Side-chain preferences of a minibinder against translation initiation factor 6

The target is translation initiation factor 6 from Sulfurisphaera tokodaii: MIIDKLTIFGTDNIGIYIFTNDKYTIVPKNLDVETIQKIQETFKTEIIQTTIAKSFLIGIFVAGNNNVILLPRNVDDEEVKKIKDIARDVRVEILDIRPTALGNIILTNSYGALIYPELSSIEFKKIKESLQIDNIEKGSIANIITVGSVGVITDKAGLVHIDTTEEELDKLSKLFRVKIDTGTVNFGSAFIHSGLIANRNGVLVGSATTGPEILRIQRAFSD

The starting design is a 70-residue minibinder: SEKEKDQKLKKGLDGSLVLVADLMNTKDKKKIKEAIEYLDKLIEESKKRSPEVKEFVTESAEKLKDLLLN

Backbone model:
């Protein structure tokens, strides 16, 4: 398990710009070679370098797990083609729902999903059909309804908002079928997704993340 | 310096990124309006920068405004 720090575009909110699962990592254009190499060495994935909706905000717009990459309805055809040309071992689907910040509203691994609750029944059904997961619920984490913004969950482990209760943690661990802990990133931020990117091979955290925060992250994601 | 101006724009955008996630939760209309006005200021200031910095700031800020306006 590799745990390392990253700064991207001069900021510590690295998860805003990156999506990863265990097979593929999507990164924005204009990253230097050293940054791409660190990402690749940490996650041990194939790198897909693109924009999403002509945006650098990959982690806000993209959601998914080891089985599917979900793209927002405003994705460009050329962006979809670039992703599909590389990501041959996962489904790549455009999710036709009104919200486009899929990374903020969908928290998922291969076993379960927690979804932003202010969606119509039709929108929730579309997400469920795209994920092909029976363990899917609407809800919040620590009273935050943008559930994807306050958690990172892999097929092995997860970390969520520091104010998540023991009762909530138990429910989340059952939903996602992995052990989930609480923590912070970037010197006290509870918006885990903004400052942390993880897969089964490694974790990248924003450079403002402190030693005590890293120890908790290491405990959460390491065997 | 020009590098300092570029960094100030990137830091302003970074603050807005975190704020957008929070505002999607609270839906505070006054703070949303203030955030949109600030994002418009970042777009305007980015016009004075290199094409690469302008693209980064403008595309990111426009998309953040779209998320806030839903």

The site is mostly loops, with some helical surface. Helix 1 of the binder runs from target Gly10, Thr11 and Asn13, past Ile16 and Tyr17, to the loop carrying Ile144 to Thr146. Helix 3 lies over the target's hydrophobic Phe9, Phe56, Leu57 and Phe61, and the binder also forms salt bridges with target Lys29 and Glu118. Every structure here is predicted, and every effect comes from comparing computed interfaces rather than from measurement.

Each round mutates the best binder so far, called the parent, and the first tries Gln7His. Once this mutation is in place, the binder is predicted to bind more loosely. Gln7, in helix 1, donates a hydrogen bond to the backbone of target Gly10, which the histidine only grazes. Farther away, binder Met24 loses contact with target Thr146, and binder Asn70 loses its backbone hydrogen bond to target Arg98. The starting design remains the parent.

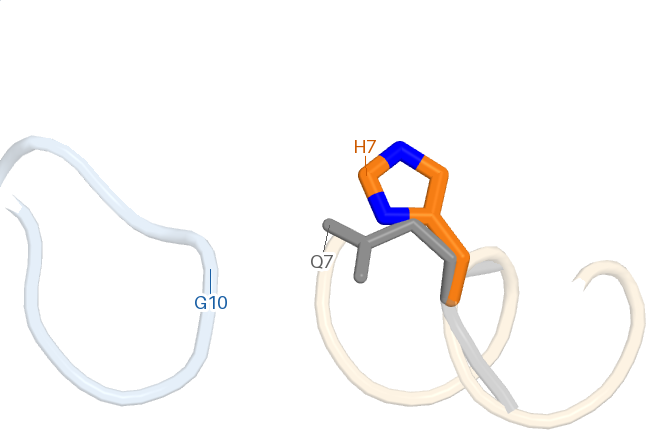
Gln7His beside target Gly10, with the old side chain in gray, the new one in orange and the target in blue. Only one of the repeated predictions is pictured each time, with dashes for its possible hydrogen bonds; the discussion ignores those that don't recur across predictions.

For the binder carrying Asp14Ser, Met24Lys, Glu59Asn and Ser60Asp, predicted association is strongly disfavored relative to the parent. The variant cannot be placed reliably on the target, so we have only the old contacts to go on. Binder Asp14 hydrogen-bonds to target Asn13, Met24 rests against target Ala101 and Thr146, and Ser60 against target Leu57, while Glu59 hardly reaches target Lys54. Burying new charges at 24 and 60 could be costly, but no single mutation can be blamed, and all four are dropped.

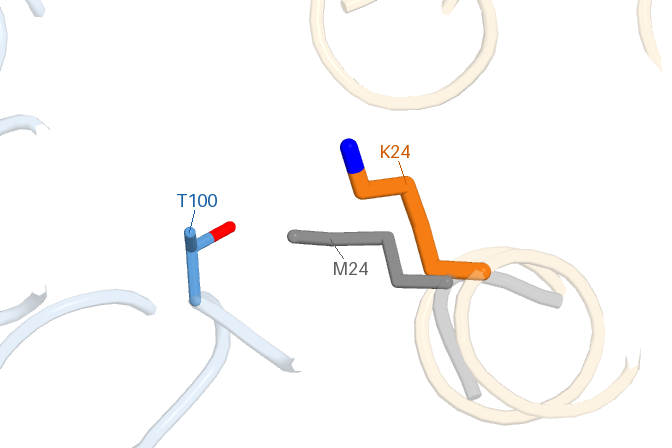
Met24Lys near target Thr100, with the old binder superposed on the new pose.

The variant combining Ala21Val, Asn25Gln, Phe56Glu and Ser60Gln is expected to bind far less tightly than the parent. Its position on the target is also uncertain. In the parent, Ala21 meets target Phe191, Asn25 hydrogen-bonds to the backbone of target Ile145, and Phe56 sits among target Phe9, Tyr17 and Phe56. A carboxylate would be an awkward fit among those rings, and the larger residues at 21, 25 and 60 may crowd the interface, though these effects cannot be separated. The parent stands.

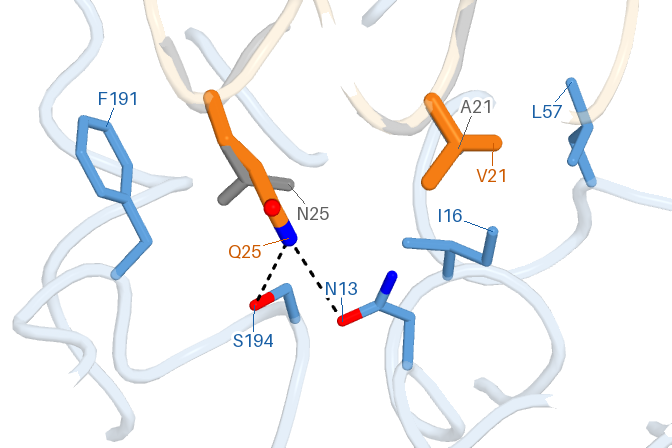
Asn25Gln and Ala21Val with target Asn13, Ile16, Leu57, Phe191 and Ser194, the old binder overlaid on the new pose.

With Gln7Leu in place, the binder is predicted to bind much as before. Leucine replaces the hydrogen bond to target Gly10 with simple packing. Binder Lys10 gains contact with target Phe9, and binder Val18 takes over from Ala21 against target Phe191. Since leucine does without the hydrogen bond, its loss alone seems unlikely to explain the histidine result. The parent keeps Gln7.

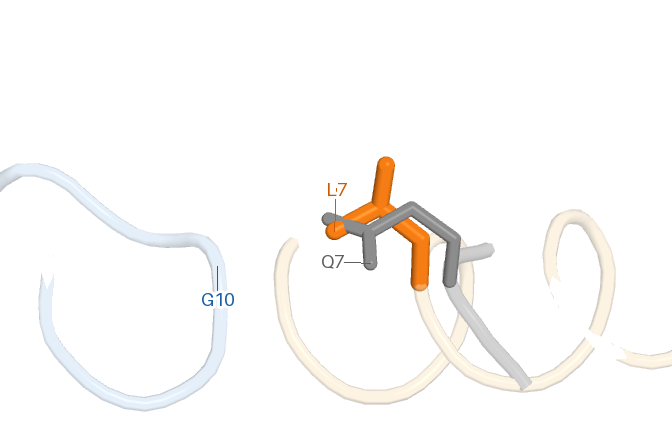
Gln7Leu beside target Gly10.

For the binder carrying Glu59Gly, computed association is slightly favored over the parent. The helix 3 glutamate only brushes target Lys54, and glycine makes no consistent contact. Binder Leu17 and Glu52 also lose their packing against target Leu57 and Asn30, respectively, so the contacts do not explain the small gain. This variant becomes the parent.

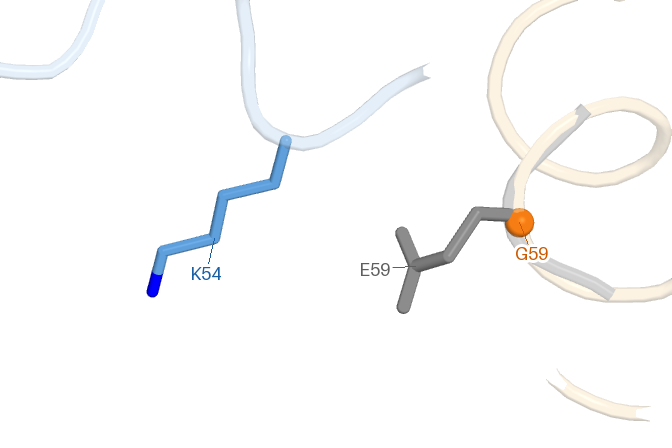
Glu59Gly near target Lys54.

The Leu67Val variant is predicted to bind about as tightly as this new parent. Near the end of helix 3, leucine touches target Ala101, while valine meets both Ala101 and Phe61. A few contacts appear elsewhere, including binder Lys63 against target Ser55, and binder Leu17 leaves target Tyr17. Either aliphatic residue appears to suit this patch, and the parent is unchanged.

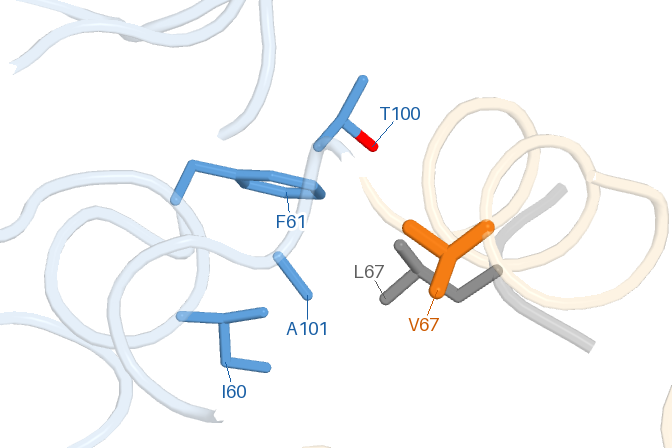
Leu67Val with target Ile60, Phe61, Thr100 and Ala101.

Once Lys10Met, Leu17Val, Asn25Leu and Glu52Gln are introduced together, modelled binding is far looser. No dependable bound arrangement emerges. The parent's Lys10 and Glu52 make only marginal contacts, whereas its Leu17 lies against target Ile16 and Tyr17. Its Asn25 bonds to the backbone of target Ile145, which a leucine side chain cannot do. That is a plausible contributor, but it is not tested alone, and the set is discarded.

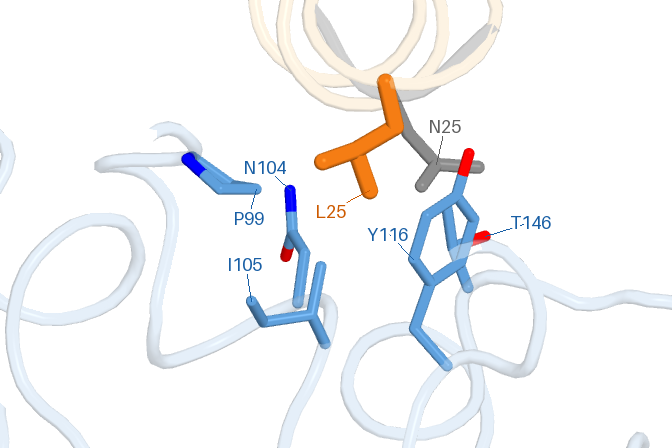
Asn25Leu with target Pro99, Asn104, Ile105, Tyr116 and Thr146, the old binder superposed on the new pose.

For the binder carrying Phe56Met, predicted association is strongly disfavored. Methionine reaches the same three target aromatics, Phe9, Tyr17 and Phe56, so the local contacts do not account for so large a drop. Elsewhere some packing is gained and some lost, and two hydrogen bonds disappear, from binder Lys27 to target Tyr116 and from binder Lys63 to the backbone of target Ala53. The cost may lie in how the whole binder settles. Phenylalanine stays.

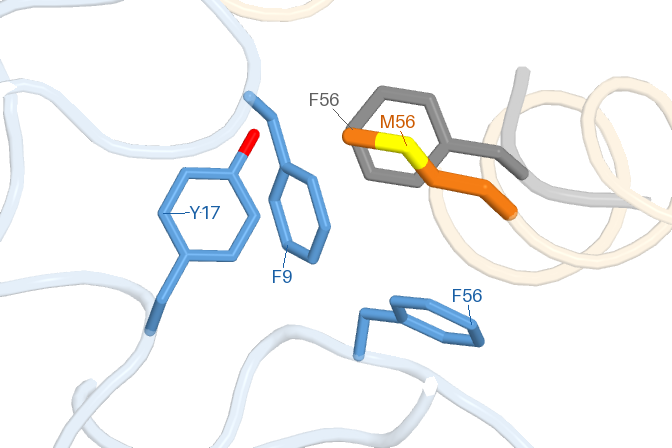
Binder Phe56Met among target Phe9, Tyr17 and Phe56.

The variant with Leu13Ile, Asp14Ala, Asp22Ile and Leu67Val is predicted to bind far more tightly than the parent. Binder Ala14 gives up the aspartate's hydrogen bonds to target Thr11 and Asn13, but still touches Thr11 and bonds to Asn13 through its own backbone. Binder Ile13 skims target Ile16, Tyr17 and Leu57, Ile22 skims target Phe191, and Val67 again spans target Phe61 and Ala101. Binder Leu17 trades target Tyr17 for Ile60, Ser149 and His193.

Removing two carboxylates may make helix 1 cheaper to bury against this partly hydrophobic surface. Leu67Val made little difference alone, which points toward the helix 1 mutations or the combination, without singling out any one. All four are carried forward.

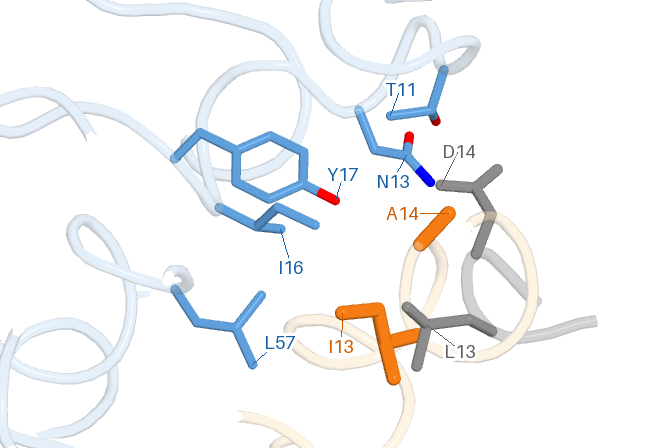
Asp14Ala and Leu13Ile with target Thr11, Asn13, Ile16, Tyr17 and Leu57.

Once Ser16Val is added, the binder is expected to bind much more loosely. The serine sits just at the edge of target Ile16, Leu57 and Ile60, and valine holds no lasting contact with the target. Neighboring contacts rearrange: binder Ala14 loses its bond to target Asn13, and binder Leu17 leaves target Ser149 and His193 while gaining Leu57. A bulkier, beta-branched residue may alter how helix 1 seats. The parent retains serine.

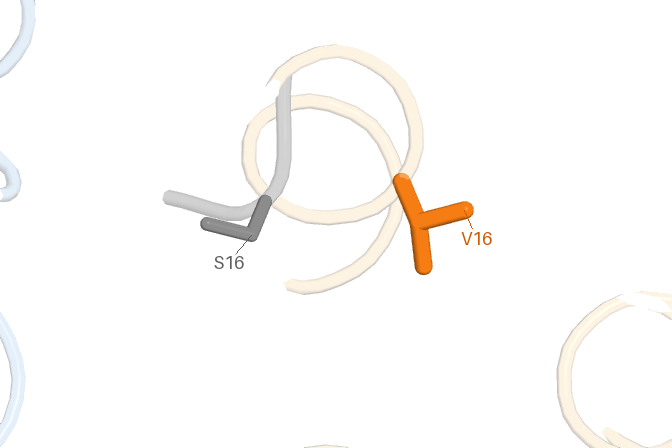
Ser16Val with the old binder overlaid on the new pose and no target residue near enough to draw.

For the binder carrying Phe56Val, computed association is probably disfavored relative to the parent. Valine still meets target Phe9 and Phe56 but no longer reaches Tyr17. Farther along the binder, Lys63, Val67 and Asn70 lose interactions with target Ala53, Ala101 and Arg98, respectively, suggesting that the end of helix 3 sits less snugly. The mutation is not kept.

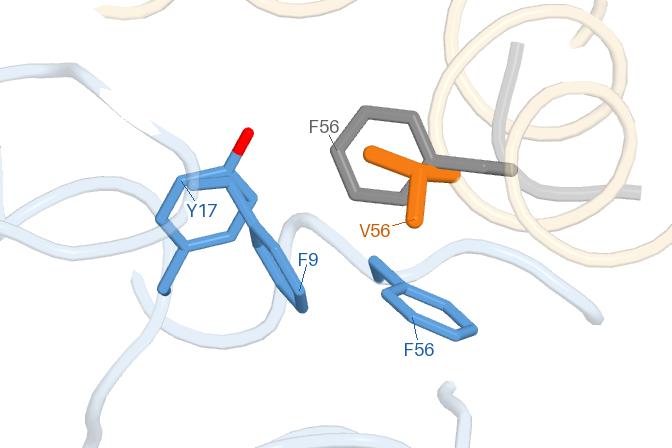
Binder Phe56Val among target Phe9, Tyr17 and Phe56.

The variant with Ala14Val, Asn25Ile, Glu55Val and Leu64Asn is predicted to bind far less tightly than the parent. Its placement is too uncertain to read contacts from. Chemically, Ile25 cannot make the asparagine's hydrogen bonds to target Ile145 and Thr146, and Val55 cannot form the salt bridge with target Lys29. Asn64 puts a polar amide where leucine covered target Leu57, and Val14 adds bulk beside target Thr11. Any of these could contribute, and none is retained.

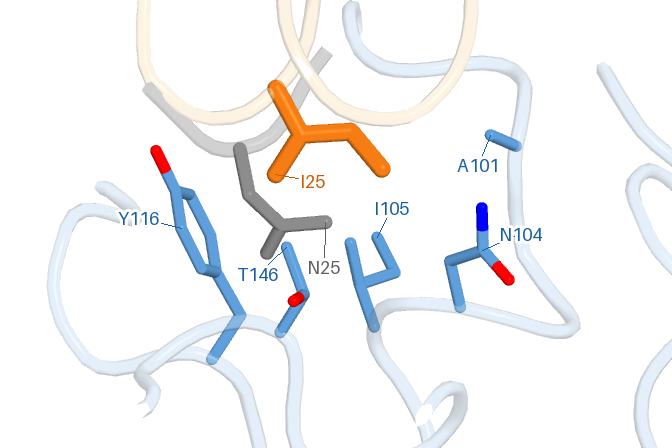
Asn25Ile with target Ala101, Asn104, Ile105, Tyr116 and Thr146, the old binder superposed on the new pose.

With Leu17Ala in place, the binder is predicted to bind more tightly. The leucine contacts target Ile16 and Ile60 and extends to the more polar Ser149, His193 and Ser194. Alanine meets only the target's aliphatic Ile16, Leu57 and Ile60. Along helix 1, binder Lys10, Val18 and Ile22 pick up target Phe9, Asn13 and Phe191, respectively, although a few other contacts lapse. A methyl group may let the helix settle more comfortably on this hydrophobic patch. This variant becomes the parent.

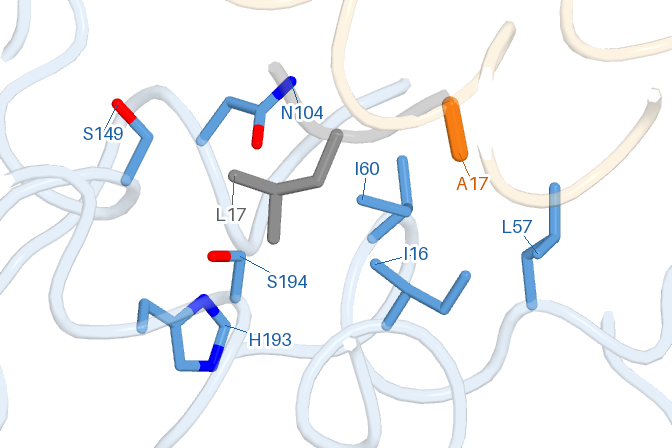
Leu17Ala with target Ile16, Leu57, Ile60, Asn104, Ser149, His193 and Ser194.

For the binder carrying Phe56Gln, predicted association is on par with the parent. Like valine, glutamine touches target Phe9 and Phe56 and misses Tyr17. Binder Asn25 gains a hydrogen bond to the backbone of target Thr146, while binder Glu55 slips off target Phe56. An aromatic ring is apparently dispensable here, at least in this parent. Unlike methionine and valine, glutamine leaves the bond from binder Lys63 to target Ala53 intact, which may matter, though each was tried in a different parent. Phenylalanine is retained.

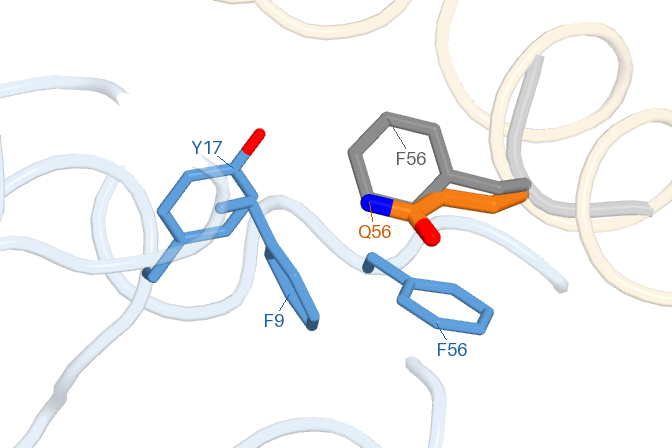
Binder Phe56Gln among target Phe9, Tyr17 and Phe56.

The best design of the series carries Leu13Ile, Asp14Ala, Leu17Ala, Asp22Ile, Glu59Gly and Leu67Val, has a confidently modelled interface, and is predicted to bind far better than the start: SEKEKDQKLKKGIAGSAVLVAILMNTKDKKKIKEAIEYLDKLIEESKKRSPEVKEFVTGSAEKLKDVLLN

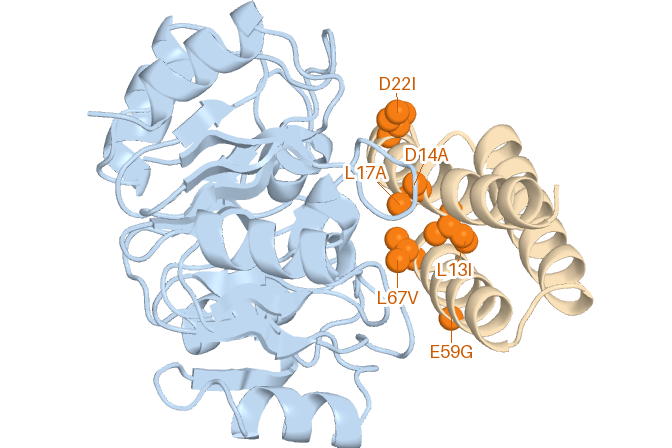
The final complex, with the target in pale blue, the binder in pale orange and the side chains that differ from the start as orange spheres.

On helix 1, the predictions favor a compact, largely nonpolar face. Alanine is preferred to leucine at 17, over target Ile16, Leu57 and Ile60, and serine to valine at 16. Binder Ile13, Ala14 and Ile22, against target Leu57, Thr11 and Phe191, are supported as a group. Binder Met24 and Asn25 engage the target loop around Thr146, the asparagine through hydrogen bonds. Every variant replacing either fares far worse, although always alongside other mutations.

On helix 3, the favored design has Ser60 hydrogen-bonding to target Ser55 and the backbone of target Phe56, Lys63 to the backbone of target Ala53, and aliphatic residues at 64 and 67 covering target Leu57, Phe61 and Ala101. Phenylalanine is the best-supported choice at binder position 56, with glutamine comparable in the one parent tested. Binder Lys27 and Glu55 supply the salt bridges to target Glu118 and Lys29. The predictions argue against histidine at 7, valine at 16, and methionine or probably valine at 56. More tentatively, they disfavor new charges at 24, 56 or 60 and a polar residue at 64.